Binder variants against small ribosomal subunit protein uS9

Sequence of the target, small ribosomal subunit protein uS9: MSDYIIKVGKRKTAIARAIIRKGSGKFLINGYPIELYPIEILREKMLEPIRILGDRSKEIDIDVNVHGGGNTGQADATRTAMAKAIIEYFKDSDLEAEIRAYDRSMLVNDVRRKMPKKPMGYGARAKRQKSYR

Sequence of the starting minibinder: GADEIRAGLEELMRVVAESAARGREHMRELARRFSRMPSKRARRVAQAMSWILMYMKDVDDDESFRKAARRLVDWIEEEILEKEEEDDDDQ

Backbone model:
């Protein structure tokens, strides 16, 4: 049986899957160390769950696969996936409370989704109500 | 092989030091060149370069690019060039 947990974070069209397991403090984004991520503001955003976790971060590895959306959306999705993964891995309600106190949006996937703008036949059914164009 | 990759990285850092704009273009050219090499190490380096460039395309800050390039080169030296037993190069 594998020793890992998978959690998903979403922001708009960005989807991140975080795979967490016992490890030595390696954190990867699409196969590359998160420390290599070049945009400092987004890198620090994605690292927030790890910084809240503190020294226990050296007990785990997290591998994130993220696709879709733009840079900010991917960073947000990644942050959410990592936060959920850490909470599930450690099962620590104080950790969850600390993450929530820091930034509640870290744990919410779907709050940012708007109602579908065109559920009534616009968009994929664009321009013609009886058939899709 | 590894010698070609190291030579390219050294030139990249020289170019980046002189001009981040020219450094961005030079990294783009290296990624294209390395992606065409038979070496698995070279293709991995090309992929890492493309990954950095994808995120940096909307970033105008020269110092941020220089720092990212330095981090990338250090990572390539430590993780790809030092640690790999490269079948393509060793065959």
């Amino acid at each position: 049986m594998s020793d890992y947990i998978i959690k998903v974070g979403k922001r708009k069209t960005a989807i991140a899957r975080a795979i967490i397991r016992k490890g030595s403090g390696k954190f990867l984004i699409n196969g590359y160390p998160i420390e290599l991520y070049p945009i400092e503001i987004l890198r620090e955003k994605m690292l927030e769950p790890i910084r809240i976790l503190g020294d226990r971060s050296k007990e785990i590895d997290i591998d994130v696969n993220v696709h879709g959306g733009g840079n900010t959306g991917q960073a947000d999705a990644t942050r959410t996936a990592m936060a959920k993964a850490i909470i599930e891995y450690f099962k620590d309600s104080d950790l969850e409370a600390e993450i929530r106190a820091y930034d509640r949006s870290m744990l919410v996937n779907d709050v940012r989704r708007k109602m579908p703008k065109k559920p009534m036949g616009y968009g994929a059914r664009a321009k013609r109500q009886k058939s899709y164009r | 092989g590894a010698d070609e990759i190291r030579a390219g990285l050294e030139e990249l850092m020289r170019v980046v030091a002189e001009s981040a704009a020219r450094g961005r273009e030079h990294m783009r050219e290296l990624a294209r060149r390395f992606s065409r090499m038979p070496s698995k190490r070279a293709r991995r380096v090309a992929q890492a370069m493309s990954w950095i460039l994808m995120y940096m395309k909307d970033v105008d800050d020269d110092e941020s690019f220089r720092k990212a390039a330095r981090r990338l080169v250090d990572w390539i030296e430590e993780e790809i060039l030092e640690k790999e037993e490269e079948d393509d190069d060793d065959q």

However plausible they seem, all structures and binding effects here are predicted, not measured.

1. Q: How does mutating alanine 68 to tryptophan, in the binder's helix 4, affect the starting design? A: The variant underperforms in silico, so the start remains the running best. Neither design can be placed reliably on the target, which leaves no contacts to explain the decline.

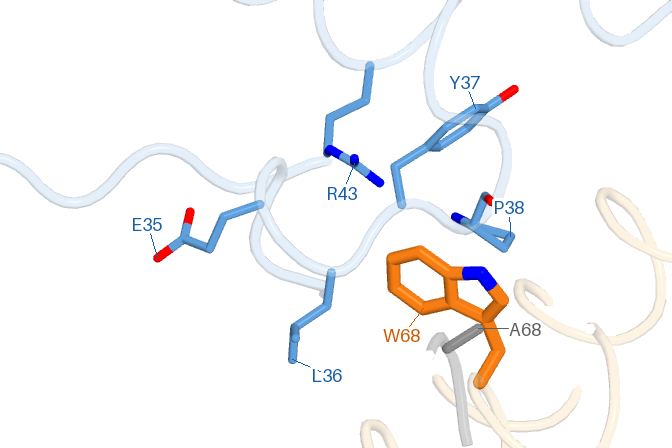
Alanine 68 to tryptophan, with the old side chain in gray, the new one in orange and target Glu35, Leu36, Tyr37, Pro38 and Arg43 in blue. These views use one predicted model apiece and draw its polar contacts as dashes; some don't hold up in repeat predictions, and the text doesn't count them.

2. Q: What happens on changing the binder's glutamine 47 to methionine, in helix 3? A: The variant roughly matches the running best in silico and is not kept. A polar side chain becomes a hydrophobic one of similar length, but the binder's position is uncertain with either.

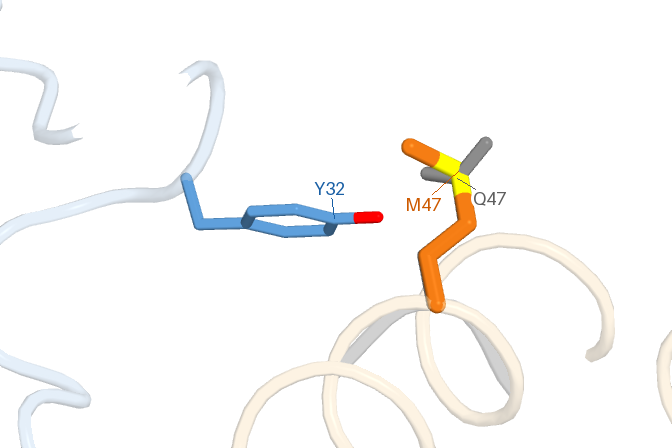
Glutamine 47 to methionine, with target Tyr32 and the old binder laid onto the new pose.

3. Q: How does isoleucine 52 to arginine, also in the binder's helix 3, fare? A: In silico it underperforms the running best and is dropped. A branched hydrocarbon gives way to a long, charged side chain, but without a dependable model of either complex, the cause remains open.

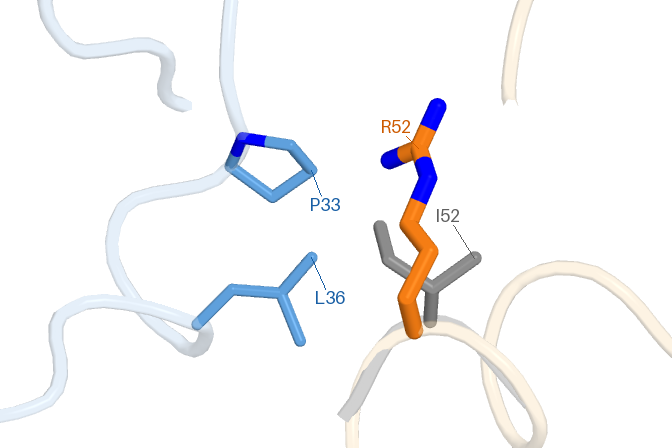
Isoleucine 52 to arginine, with target Pro33 and Leu36 and the old binder laid onto the new pose.

4. Q: What follows from mutating leucine 72 to alanine in the binder's helix 4? A: Performance in silico is about level, and the start stays the running best. The small Ala72 only grazes target Leu36, and the starting design offers no trustworthy contacts for comparison.

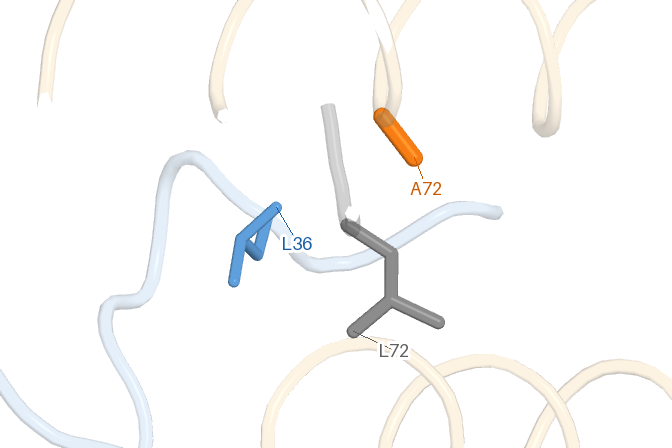
Leucine 72 to alanine, shown with target Leu36.

5. Q: What if the binder's helix 4 takes two mutations, serine 64 to methionine and lysine 67 to arginine? A: This variant outperforms the running best in silico by a wide margin, and both mutations are carried forward. The previously uncertain binder now has a defined position. Its Met64 lies against target Pro38, Ile39 and Glu40, while its Arg67 forms a salt bridge with that glutamate. A flexible hydrophobic chain plausibly suits the nonpolar loop residues, and a positive charge suits the acid beside them, but this variant cannot divide the credit.

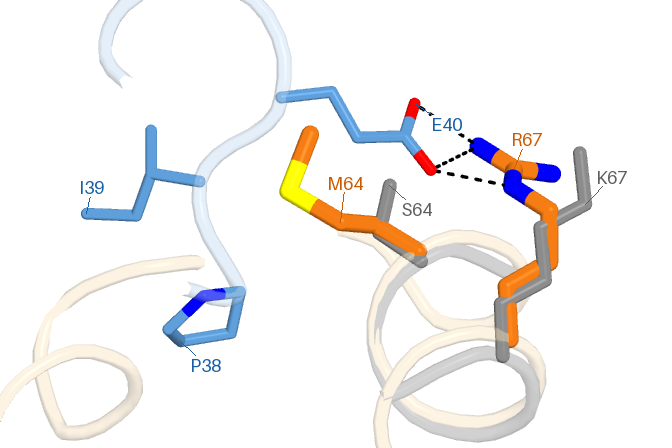
Serine 64 to methionine and lysine 67 to arginine, with target Pro38, Ile39 and Glu40.

6. Q: How does the binder respond to isoleucine 52 to leucine in helix 3, combined with alanine 68 to glutamine in helix 4? A: It underperforms heavily in silico, and neither mutation is kept. In the running best, binder Ile52 rests on target Leu36 and Pro38, and binder Ala68 meets the same proline. The variant has no reliable placement. Altered branching or a larger polar group could disturb the fit around that proline, though neither mutation can be blamed alone.

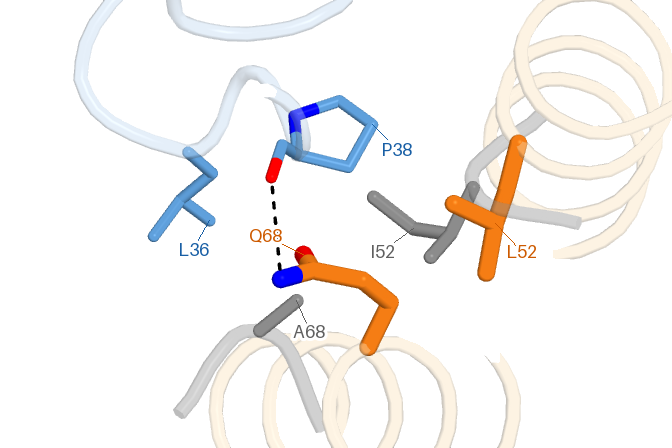
Isoleucine 52 to leucine and alanine 68 to glutamine, with target Leu36 and Pro38.

7. Q: What does alanine 48 to proline do in the binder's helix 3? A: It underperforms the running best in silico, so alanine stays. Either residue contacts target Tyr32. Elsewhere, binder Arg71 gains packing against target Leu36, while binder Met64 loses target Pro38. Proline lacks the backbone amide hydrogen that helices use for hydrogen bonding, so it may distort the helix and shift the interface.

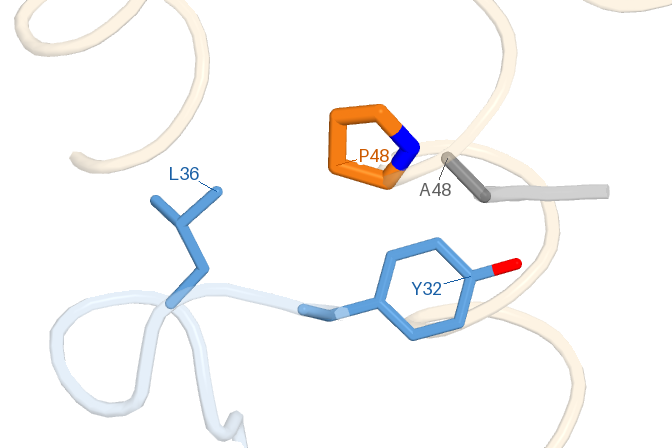
Alanine 48 to proline, shown with target Tyr32 and Leu36.

8. Q: What is the effect of alanine 68 to phenylalanine in the binder's helix 4? A: The variant greatly underperforms in silico and is set aside. Binder Ala68 sits against target Pro38, whereas with phenylalanine the whole arrangement becomes uncertain. There is probably room for little more than a methyl group, which would also fit the tryptophan and glutamine variants.

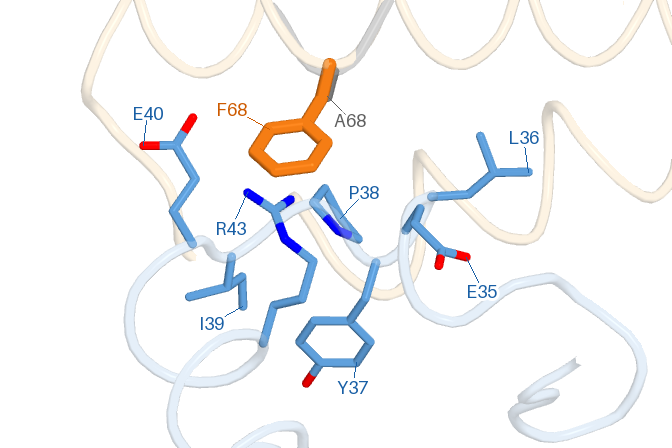
Alanine 68 to phenylalanine, laid onto the earlier design's pose, with target Glu35 through Glu40 and Arg43.

9. Q: How does arginine 71 to phenylalanine, in the binder's helix 4, compare with the running best? A: It underperforms sharply in silico, and arginine is retained. Binder Arg71 donates a hydrogen bond to the backbone of target Glu35 and forms a salt bridge with target Glu40, despite lying near the positive target Arg43. Phenylalanine can make neither bond, which may be why the variant finds no convincing position.

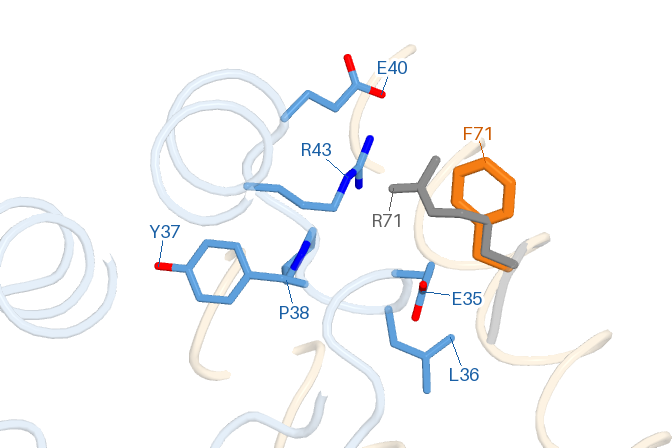
Arginine 71 to phenylalanine, laid onto the earlier design's pose, with target residues including Glu35, Glu40 and Arg43.

10. Q: What comes of mutating glutamine 47 to arginine in the binder's helix 3? A: The variant outperforms the running best in silico and takes its place. The side chain grows longer and gains a positive charge, yet it only brushes target Tyr32, as glutamine does. The contacts do not explain the gain.

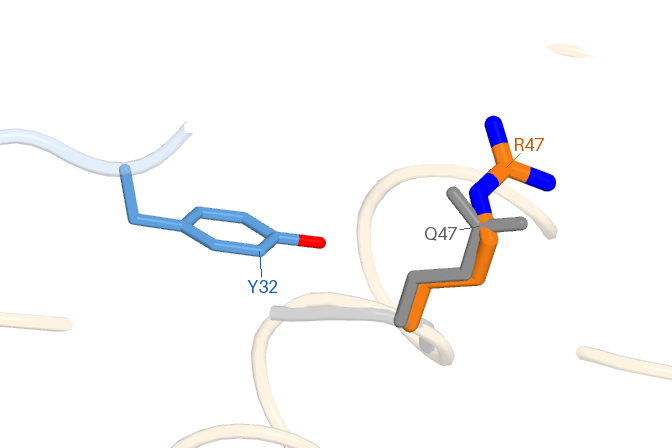
Glutamine 47 to arginine, shown with target Tyr32.

11. Q: How does the binder fare with tyrosine 55 to leucine in helix 3? A: In silico it outperforms the running best, and Leu55 is carried forward. Both residues press against target Tyr37 and Pro38, and both make a backbone hydrogen bond to target Asn71. With the partners unchanged, one can only infer that compact, branched leucine fits this surface better than the aromatic ring.

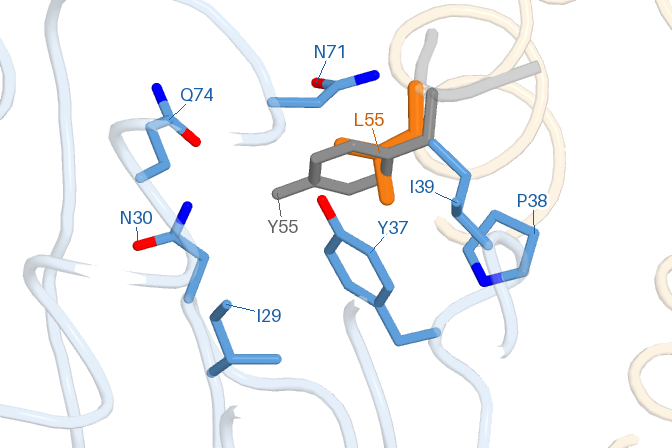
Tyrosine 55 to leucine, with target residues including Tyr37, Pro38 and Asn71.

12. Q: What results from arginine 71 to tryptophan in the binder's helix 4? A: The variant underperforms by a large margin in silico and is discarded. In the current running best, binder Arg71 is notable only for lying near the like charge of target Arg43. Removing that repulsion might seem helpful, yet the complex becomes poorly defined. The contacts leave this unexplained, although a rigid ring may not fit where a flexible chain does.

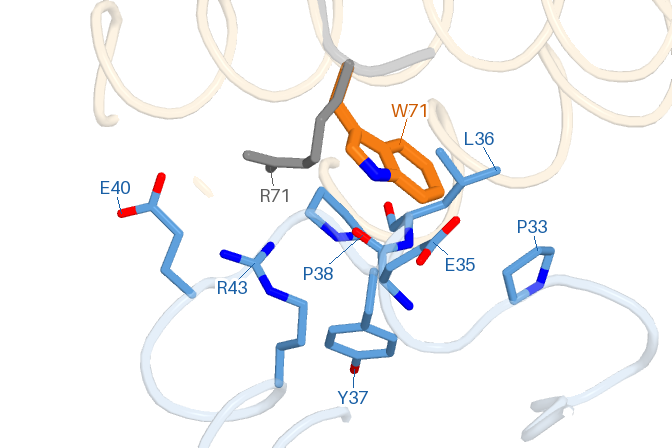
Arginine 71 to tryptophan, laid onto the earlier design's pose, with target residues including Glu35, Leu36, Glu40 and Arg43.

13. Q: What if the binder's helix 3 is mutated from leucine 55 to alanine? A: The result underperforms in silico, so leucine stays. Alanine still meets target Tyr37 and Pro38 and keeps the backbone hydrogen bond to target Asn71. Its methyl group presumably buries less of the same surface.

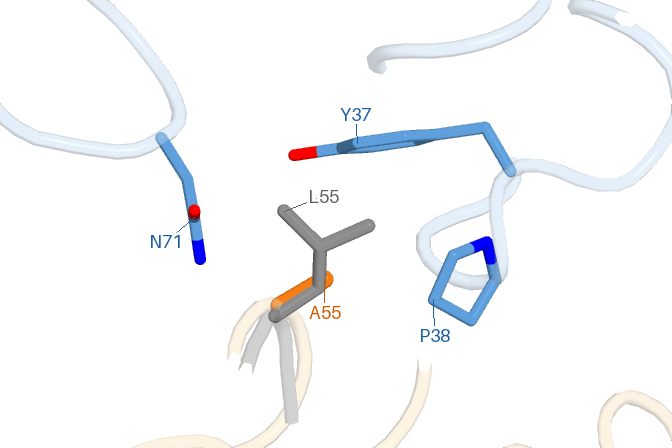
Leucine 55 to alanine, with target Tyr37, Pro38 and Asn71.

14. Q: How does leucine 55 to glycine fare at that binder position? A: It severely underperforms the running best in silico and is not kept. Leucine's packing and backbone hydrogen bond give way to glancing contact with target Pro38, Ile39 and Asn71. Binder Trp51 also loses its hold on target Ile29. Glycine has no side chain to bury and tends to loosen helices, which could explain why the effect spreads.

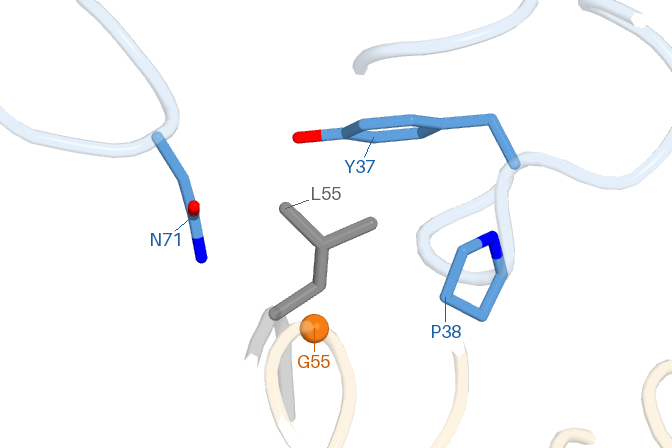
Leucine 55 to glycine, with target Tyr37, Pro38 and Asn71.

15. Q: What does changing the binder's leucine 55 to methionine do? A: Methionine underperforms leucine in silico, leaving the running best unchanged. Packing against target Tyr37 and Pro38 persists, as does the backbone hydrogen bond to target Asn71, so the contacts give no clear reason. Since both residues are hydrophobic and similar in size, leucine's branched shape and lower flexibility may matter.

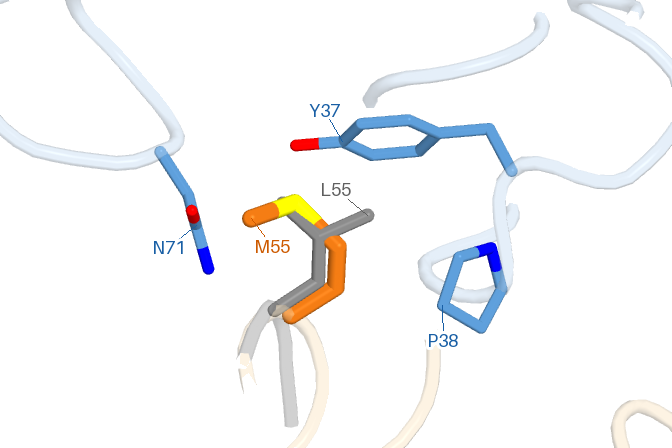
Leucine 55 to methionine, with target Tyr37, Pro38 and Asn71.

16. Q: What is the outcome of arginine 71 to tyrosine in the binder's helix 4? A: The variant underperforms in silico, and Arg71 remains. The positive charge near target Arg43 is gone, but tyrosine merely skims target Glu35 and Leu36, and binder Trp51 no longer rests on target Ile29. Together with phenylalanine and tryptophan, this suggests that aromatic rings suit the position poorly.

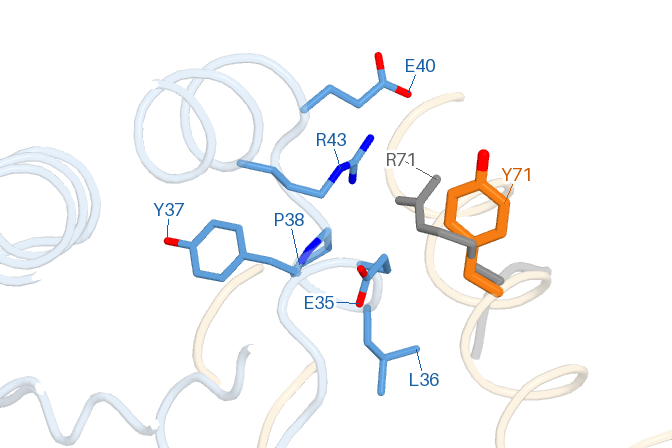
Arginine 71 to tyrosine, with target residues including Glu35, Leu36 and Arg43.

17. Q: How does methionine 64 to tyrosine, in the binder's helix 4, affect the design? A: In silico it underperforms the running best by far and is dropped. Methionine nestles against target Pro38 and Ile39, while tyrosine makes only faint contact with these and target Glu40. Binder Leu72 gains packing against target Leu36, without making up the difference. The stiff ring probably cannot follow the loop's contour as methionine does.

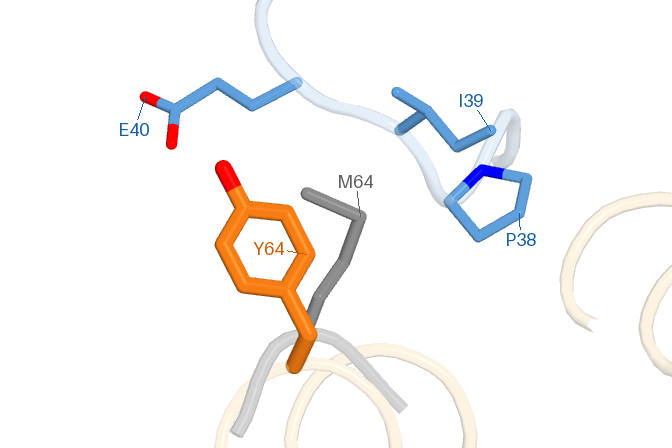
Methionine 64 to tyrosine, with target Pro38, Ile39 and Glu40.

18. Q: What about methionine 64 to alanine at the same binder position? A: This variant underperforms in silico, so methionine is kept. Alanine has no lasting contact with the target, although binder Leu72 again picks up target Leu36. It seems too short to reach target Pro38 and Ile39. Because binder Arg67 is present in both designs, the comparison supports a contribution from Met64 itself.

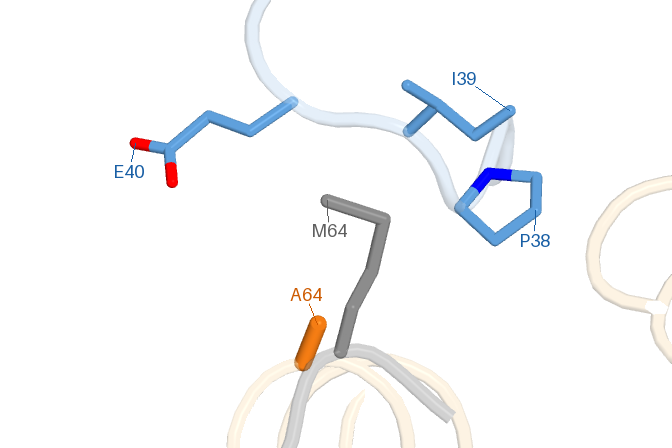
Methionine 64 to alanine, with target Pro38, Ile39 and Glu40.

19. Q: What happens with alanine 48 to tryptophan in the binder's helix 3? A: The variant outperforms the running best in silico and replaces it. Alanine reaches only target Tyr32, whereas tryptophan also covers target Pro33 and Leu36. Binder Arg67, Arg71 and Leu72 gain packing against target Glu40, Arg43 and Leu36, respectively, while binder Leu55 loses its backbone hydrogen bond to target Asn71. The broad ring suits this largely nonpolar patch, and the added packing appears to outweigh the lost bond.

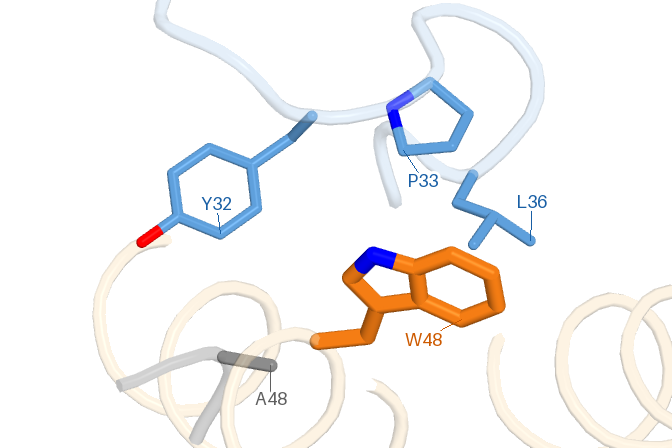
Alanine 48 to tryptophan, with target Tyr32, Pro33 and Leu36.

The best design overall is variant 19, which far outperforms the start in silico and has a confidently predicted interface. It carries glutamine 47 to arginine, alanine 48 to tryptophan, tyrosine 55 to leucine, serine 64 to methionine and lysine 67 to arginine.

Its sequence: GADEIRAGLEELMRVVAESAARGREHMRELARRFSRMPSKRARRVARWMSWILMLMKDVDDDEMFRRAARRLVDWIEEEILEKEEEDDDDQ

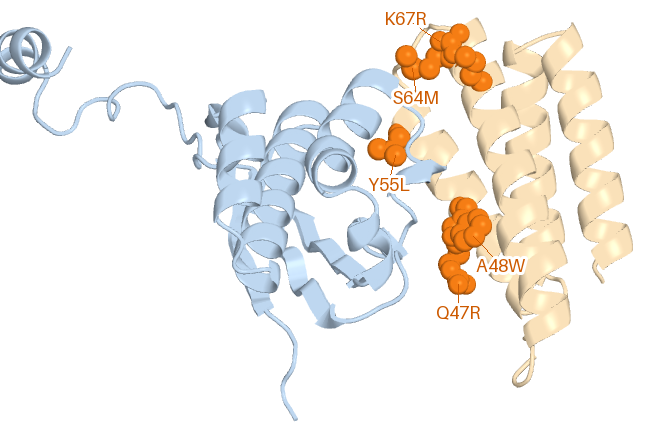
The whole final complex, with the target in pale blue, the binder in pale orange and side chains that differ from the start as orange spheres.

The predictions favor a binder whose helices 3 and 4 lay hydrophobic side chains over the target from Tyr32 to Ile39. Large aromatics suit one end: binder Trp48, Trp51 and Trp75 gather around target Leu36, although only Trp48 is compared with alternatives. Target Pro38 is met by binder Ile52, Leu55, Met56 and Ala68, with leucine the best residue tried at 55 and a small side chain preferred at 68. Binder position 64 favors long, flexible methionine, which joins binder Val59 on target Ile39.

Near the target's acidic residues, the predictions favor arginine. In the final model, binder Arg67 pairs with target Glu40, though its effect is never isolated, and binder Arg71 pairs with target Glu35 despite the nearby target Arg43. Arginine is also preferred at binder position 47, for no evident structural reason. The computed results argue against proline at binder position 48, bulky residues at 68, aromatics at 71, alanine or tyrosine at 64, and glycine above all at 55. Both variants that replace binder Ile52 also underperform in silico, though neither reveals why.